Engineer: The target is indolepyruvate oxidoreductase subunit beta, from the Terrabacteria group.

Its sequence is: MTKNILLTGIGGQGTITASKLLTIGLMSEGYDVKMSEVHGMSQREGQVLTHLRYGDKVYSPVVPQGEADIIMGFEELEVLRNIDYLREDGVVVLNTARFNPIGVLSGKDKYPENTKELIEARAGKVYAFDASEEAKKLGNQKVMNIILLGTIIKKMNLEEIDWDKIIEENVKEKFIEINKKALRVGIELV

The starting minibinder is: MNIDVLLRIELEIGDFEEALKKKPELFDKLEEIDEENYKEFEEEGLTELVREYEVELSNGMKLLATLRIYIEDGKPKGTITLVKIN

In silico complex, binder last:
């Protein structure tokens, strides 16, 4: 059976790091893993949507509509925009930050006031928290994405993978301990 | 540049990282392809254009770029799909 993960947000650098560690960990357990990323061509630093699929054999790096087991979003509006990917009774992990699109900042558009409620109406379960604030509590804003990775590990039942080893082998020595700590924080939040 | 174009990158994880290290170079090359084809699409009044290009990055990676421009809801839309060919 193939499992389907979507990660969405703004600013792809954090998404790539989480995707890399997740992929490496899954492959270390013998899973076949395929991934694709979707970018807007007119914005080099804009929206990023990551499709990640794993199982005994994966035939395509594209998550079908209505088949995502989990959507993890760095920003609420991006989760809502991609909500149709979510399978019936799928899980949403939501960073409660709001990015205001250019039209909203200029006063031409409004950020939808009921974004979270619309997500909750569609998802089987929603876990919402301020991942930036959690990273701030750890003293390093750069680990927000690792906190969010920890939530995926918990909700996809991947804790038996030796994530400490994955971090040790793929993260610079000086950041290993803070990344391990961030991952545990994410696991405990959901 | 004048249409809503989405880029989908379909690579193995190791190749994915190598391609993204060259992201500015990659995007520059894809923008040239997009601009040339968008101009033809408009000037010839097409409703769909599909083209394939080989893109070589400075690290030696060769990618097949499949560009599709089409009309959706009365507006031109584009996609570029990248796969490795070497």
């Amino acid at each position: 059976m193939t499992k389907n993960i979507l990660l969405t947000g703004i600013g792809g650098q954090g998404t790539i790091t989480a995707s890399k560690l997740l992929t490496i960990g899954l492959m270390s357990e013998g899973y076949d893993v395929k991934m694709s990323e979707v970018h807007g061509m007119s914005q080099r630093e804009g929206q990023v949507l990551t499709h990640l699929r794993y199982g005994d054999k994966v035939y395509s790096p594209v998550v079908p509509q209505g088949e995502a087991d989990i959507i993890m979003g760095f920003e609420e509006l991006e989760v809502l925009r991609n909500i149709d990917y979510l399978r019936e009774d799928g899980v949403v992990v939501l960073n409660t930050a709001r990015f205001n699109p250019i039209g909203v900042l200029s006063g031409k558009d409004k950020y939808p006031e009921n974004t979270k409620e619309l997500i909750e109406a569609r998802a089987g379960k929603v876990y919402a928290f301020d991942a930036s604030e959690e990273a701030k509590k750890l003293g390093n804003q750069k680990v927000m994405n690792i906190i969010l990775l920890g939530t995926i590990i918990k909700k996809m039942n991947l804790e038996e993978i030796d994530w400490d080893k994955i971090i040790e082998e793929n993260v610079k020595e000086k950041f290993i301990e803070i990344n391990k700590k961030a991952l545990r924080v994410g696991i405990e939040l959901v | 540049m004048n249409i809503d174009v989405l880029l989908r990158i379909e690579l193995e994880i190791g190749d994915f990282e190598e391609a993204l290290k060259k992201k500015p170079e990659l995007f520059d090359k894809l923008e040239e392809i997009d601009e040339e084809n968008y101009k033809e699409f408009e000037e010839e009044g097409l409703t769909e254009l599909v083209r394939e290009y080989e893109v070589e990055l400075s690290n030696g990676m060769k990618l097949l770029a499949t560009l599709r421009i089409y009309i959706e809801d009365g507006k031109p839309k584009g996609t570029i799909t990248l796969v490795k060919i070497n």

Every structure and binding outcome here is computed, not measured.

Does the binder swap E10→D leave binding unchanged?

Analyst: No, predicted binding goes down. E10, on the binder's first strand, rests against target P61. Aspartate keeps the charge but is a carbon shorter, so reach may matter. The starting design stays the parent, the best so far.

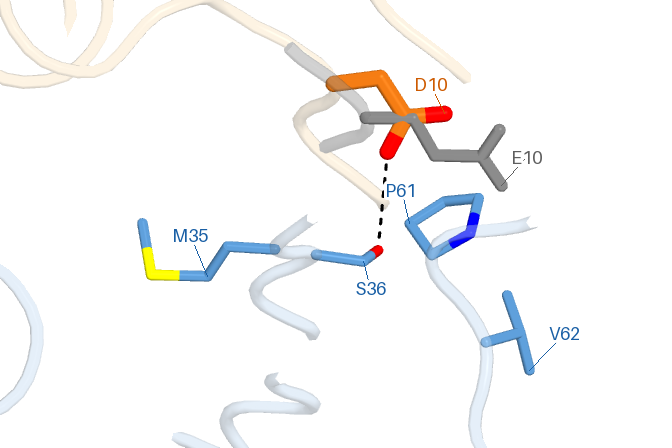
E10→D near target S36, P61 and V62, with the old side chain gray, the new one orange and target residues blue. In every panel, a dashed line is a polar contact in that particular model; only those that persist from model to model count as bonds in the text.

Engineer: Suppose R8→Y goes into the binder. What happens?

Analyst: Binding is expected to weaken sharply. R8, on the same strand, hydrogen-bonds to target S36 and lies against V38 and V62. The variant can't be placed reliably, but a stiff ring probably cannot copy that slender, polar-tipped reach.

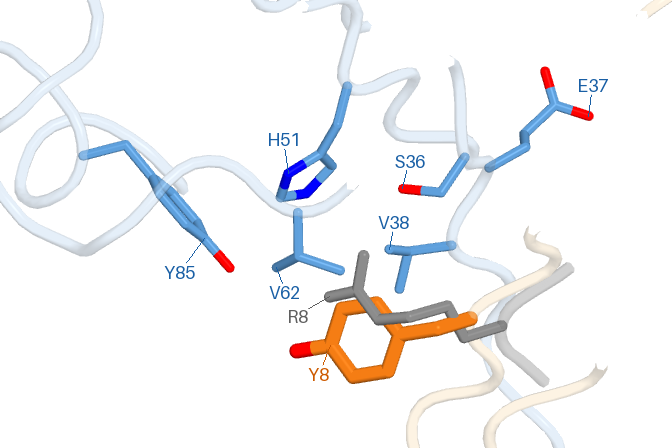
R8→Y beside target S36, V38 and V62.

Engineer: How does L6→Y rank against the parent?

Analyst: Far below it in predicted binding. L6 makes a hydrophobic contact from the first strand to target V38. Tyrosine may be too bulky there.

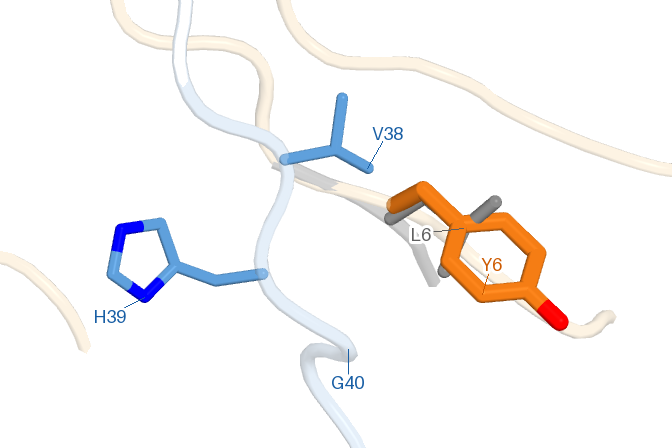
L6→Y beside target V38, H39 and G40.

Engineer: Should I expect F27→L to boost binding?

Analyst: No, expect a decline. F27, in the binder's first helix, sits against target H39, M41 and R44. Leucine is still hydrophobic, but presumably covers that patch less well than a flat ring.

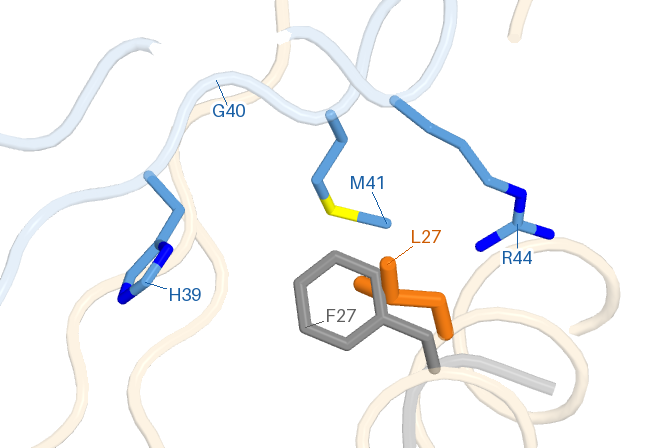
F27→L near target H39, M41 and R44.

Engineer: Is binding gained or reduced with I13→S?

Analyst: Greatly reduced, in the prediction. I13, also in that helix, meets K20 and T23 on a target helix. Small, polar serine likely gives up the nonpolar contact with their side-chain carbons.

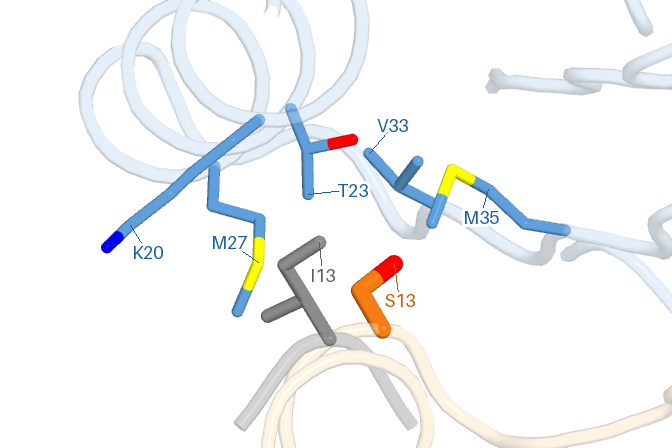
I13→S near target K20, T23 and M35.

Engineer: Would F27→Y bind any differently from the parent?

Analyst: Yes, it is predicted to bind much more weakly. Tyrosine only adds a hydroxyl to the ring that meets target H39, M41 and R44. No dependable structure emerges, so crowding or burial of that polar group is only an inference.

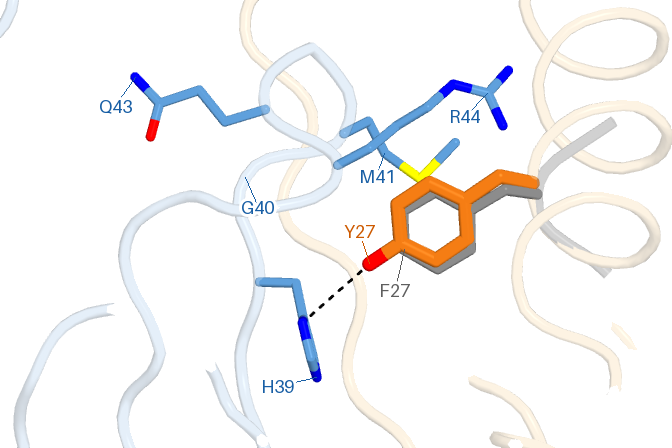
F27→Y near target H39, M41 and R44.

Engineer: Does E17→Q leave binding unchanged?

Analyst: No, computed binding drops steeply. E17, in the first helix, forms a salt bridge with target K20. Glutamine is similar in size but neutral, which points to the charge as the important feature.

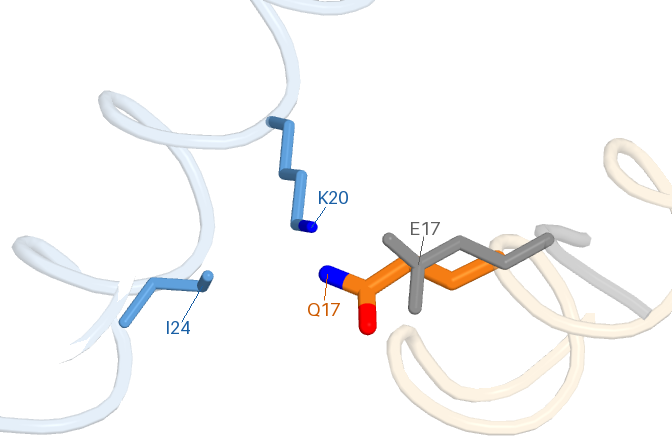
E17→Q beside target K20 and I24.

Engineer: Suppose this round brings in L7→Y. What happens?

Analyst: The prediction is far weaker binding. L7 pairs its backbone with target H39, while its side chain touches M41. A large ring might disturb that close approach of the first strand.

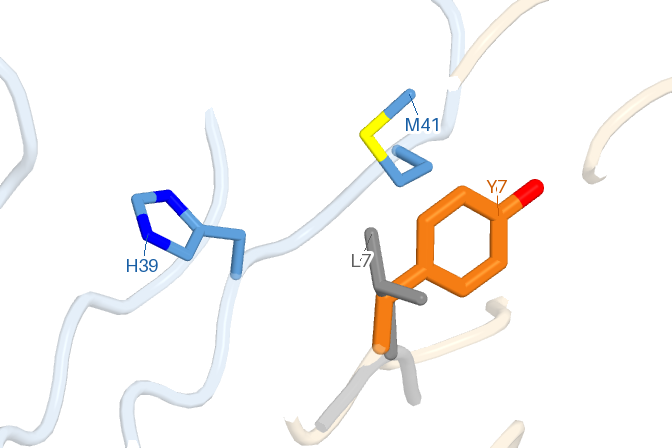
L7→Y beside target H39 and M41.

Engineer: Where does I13→L rank against the parent?

Analyst: Below it in modelled binding. Leucine matches isoleucine in size and greasiness, so the fit against target K20 and T23 seems to depend on where the side chain branches. Leucine's own contacts are uncertain.

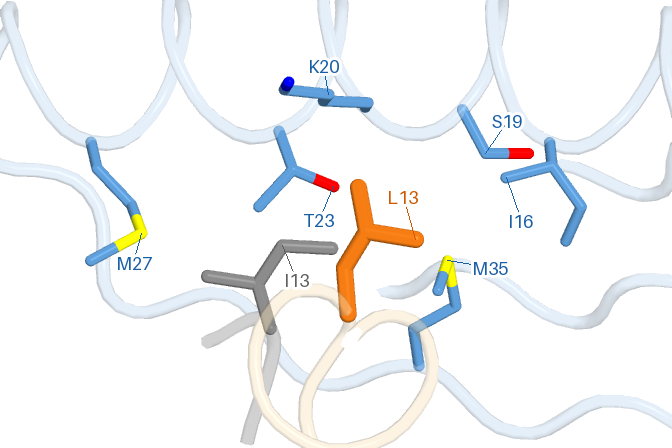
I13→L, with the variant overlaid on the earlier design's pose, near target I16, K20 and T23.

Engineer: Should I expect L7→V to boost binding?

Analyst: Yes, a boost is predicted. Valine keeps the backbone hydrogen bond to target H39 and the contact with M41. Elsewhere, binder K23 gains a hydrogen bond to H39, and binder E31 now meets M41. Valine suits strands, and its smaller size may let the helix settle against this stretch of target. The new parent carries V7.

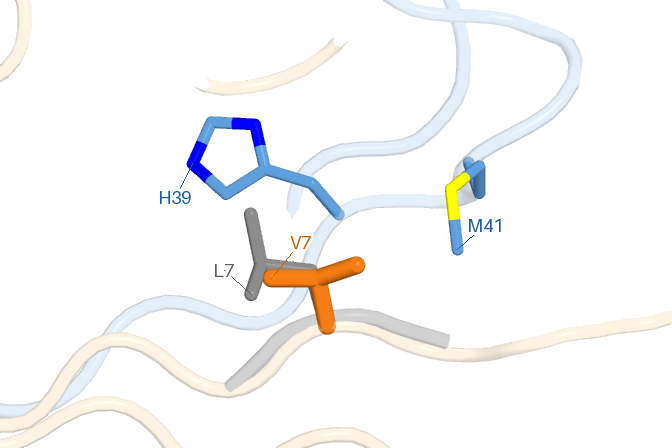
L7→V beside target H39 and M41.

Engineer: Is binding gained or reduced with F27→V?

Analyst: Heavily reduced, by prediction. Valine is probably too short to replace the ring against target H39, M41 and R44. With leucine and tyrosine also losing, the position appears to favor a large, wholly nonpolar ring.

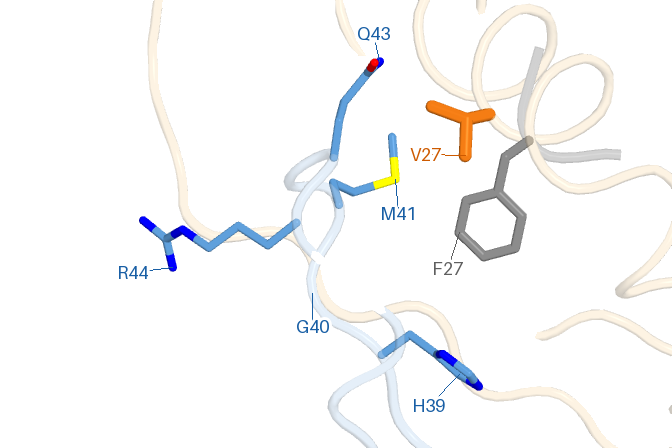
F27→V near target H39, M41 and R44.

Engineer: Would R8→K bind any differently from the parent?

Analyst: Yes, far more weakly, as modelled. Lysine keeps the positive charge, so charge alone seems insufficient. Like tyrosine, it lacks arginine's broad guanidinium tip, which may be needed to bond with target S36 while the side chain covers V38 and V62.

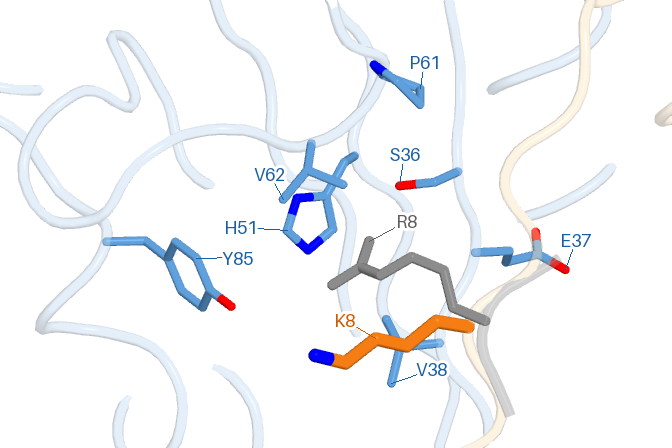
R8→K beside target S36, V38 and V62.

Engineer: Does F16→M leave binding unchanged?

Analyst: No, predicted binding goes up. From the first helix, F16 lies across target M35, S36 and E37. Methionine keeps those contacts and also reaches the target's I16, perhaps because a flexible chain follows this surface better than a ring. The parent now carries V7 and M16.

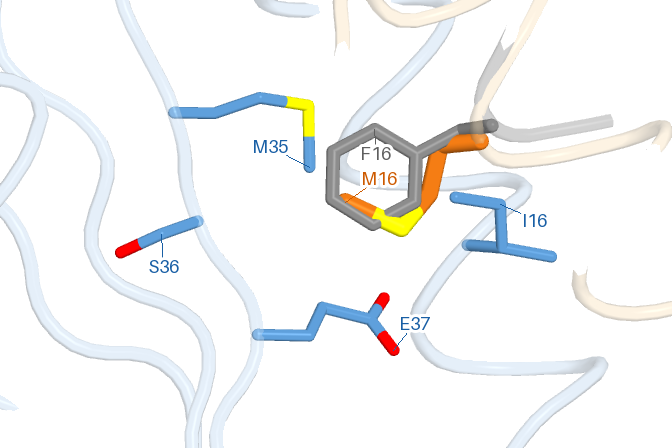
F16→M near target I16, M35, S36 and E37.

Engineer: Suppose K23→T is introduced. What happens?

Analyst: Expect binding to weaken a great deal. The binder's K23, in the first helix, leans on target H39 and hydrogen-bonds to it. Threonine makes no lasting contact with the target, probably because it cannot span the gap.

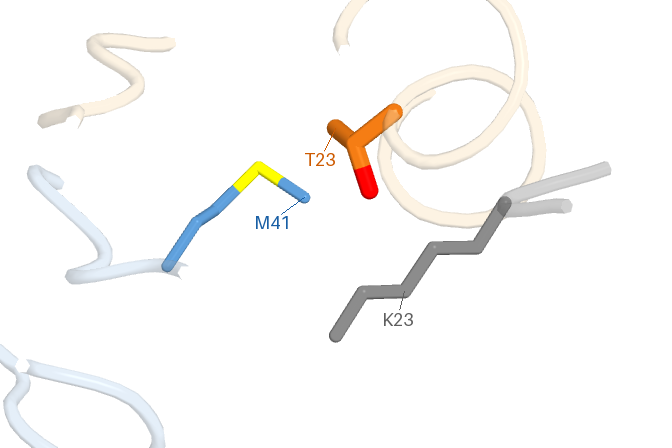
K23→T near target M41, with the old binder overlaid on the new pose.

Engineer: How does P24→D rank against the parent?

Analyst: About level in predicted binding. P24, in the first helix, has no consistent partner on the target. Aspartate adds a salt bridge and a backbone hydrogen bond to target R44, and binder F27 picks up contact with R44 too. The contacts don't explain why no gain follows. The parent keeps P24.

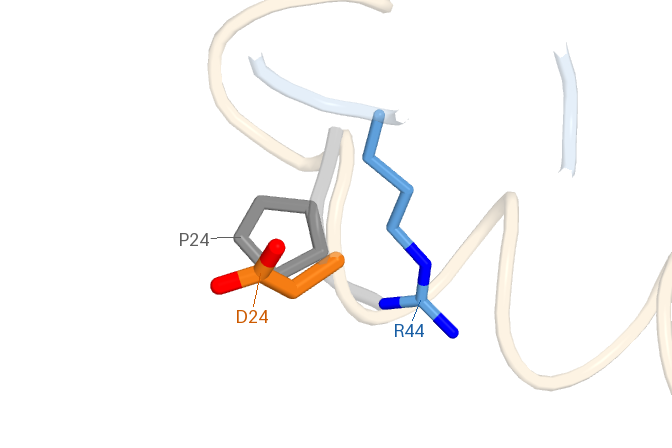
P24→D beside target R44.

Engineer: Should I expect I80→H to boost binding?

Analyst: No, expect essentially no change. I80, on the binder's fourth strand, rests on target M41, which histidine only grazes. Meanwhile binder E10 gains contact with target S36. The changes may offset each other, or both may be minor. I80 stays.

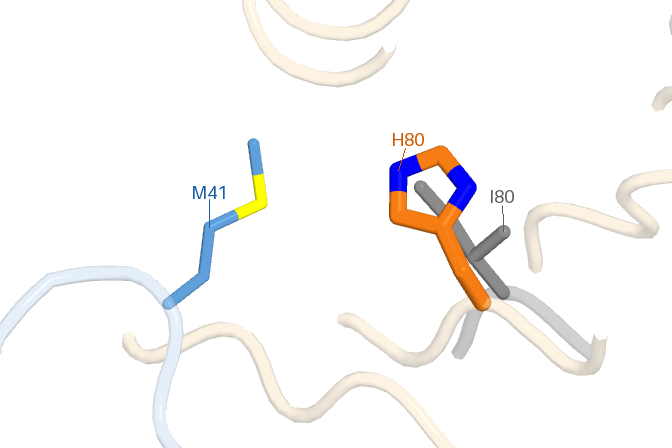
I80→H beside target M41.

Engineer: Is binding gained or reduced with V7→S?

Analyst: Sharply reduced in the prediction, with no trustworthy bound arrangement. Serine's backbone could in principle still bond to target H39, but its side chain offers M41 little hydrophobic surface and favors strands less. Taken with leucine and tyrosine, this suggests a need for something both compact and nonpolar.

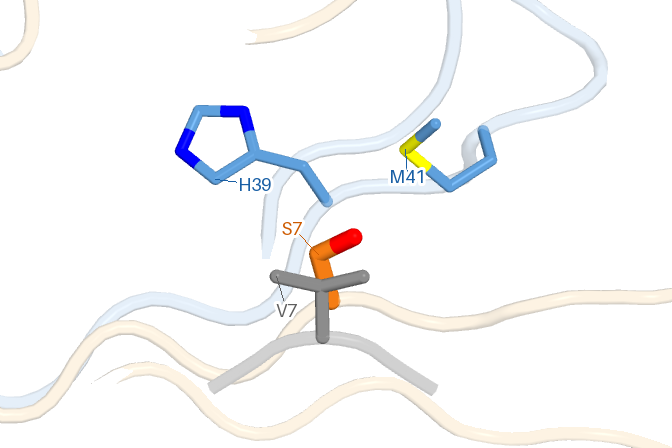
V7→S beside target H39 and M41.

Engineer: Which design ranks best overall?

Analyst: The one with L7→V + F16→M. Its predicted binding is far better than the starting design's, and its interface is modelled with confidence.

Its sequence is: MNIDVLVRIELEIGDMEEALKKKPELFDKLEEIDEENYKEFEEEGLTELVREYEVELSNGMKLLATLRIYIEDGKPKGTITLVKIN

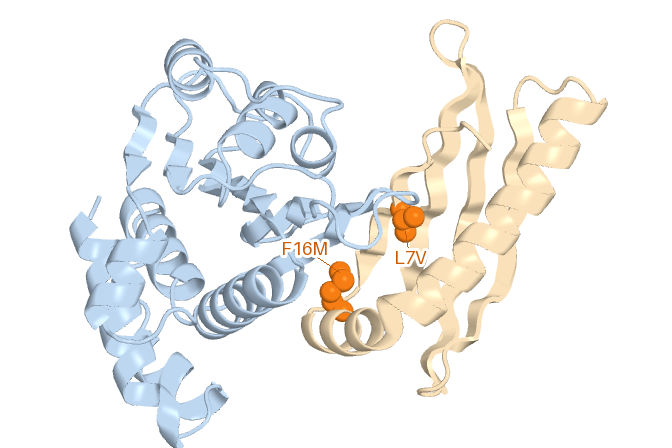
The final complex, with the target pale blue, the binder pale orange and the side chains from L7→V + F16→M as orange spheres.

Engineer: So what does this target want from a binder?

Analyst: The predictions favor a strand whose backbone pairs, at binder positions 5, 7 and 9, with target M41, H39 and E37. Along it, they prefer compact valine at 7 against target M41, leucine at 6 against V38, arginine at 8 for S36, and glutamate at 10 reaching P61.

On the binder's first helix, they favor isoleucine at 13 and a negative charge at 17, both meeting target K20, and flexible methionine at 16 between target I16 and M35. Long lysine at 23 bonds to target H39, and phenylalanine at 27 covers H39 and M41.

They argue against tyrosine at binder positions 6, 7, 8 or 27, serine at 7 or 13, and shorter side chains at 10, 23 or 27. Even close substitutes cost predicted binding at 8, 13 and 17. Positions 24 and 80 each tolerate the one swap tried, and the added salt bridge to target R44 brings no clear predicted benefit.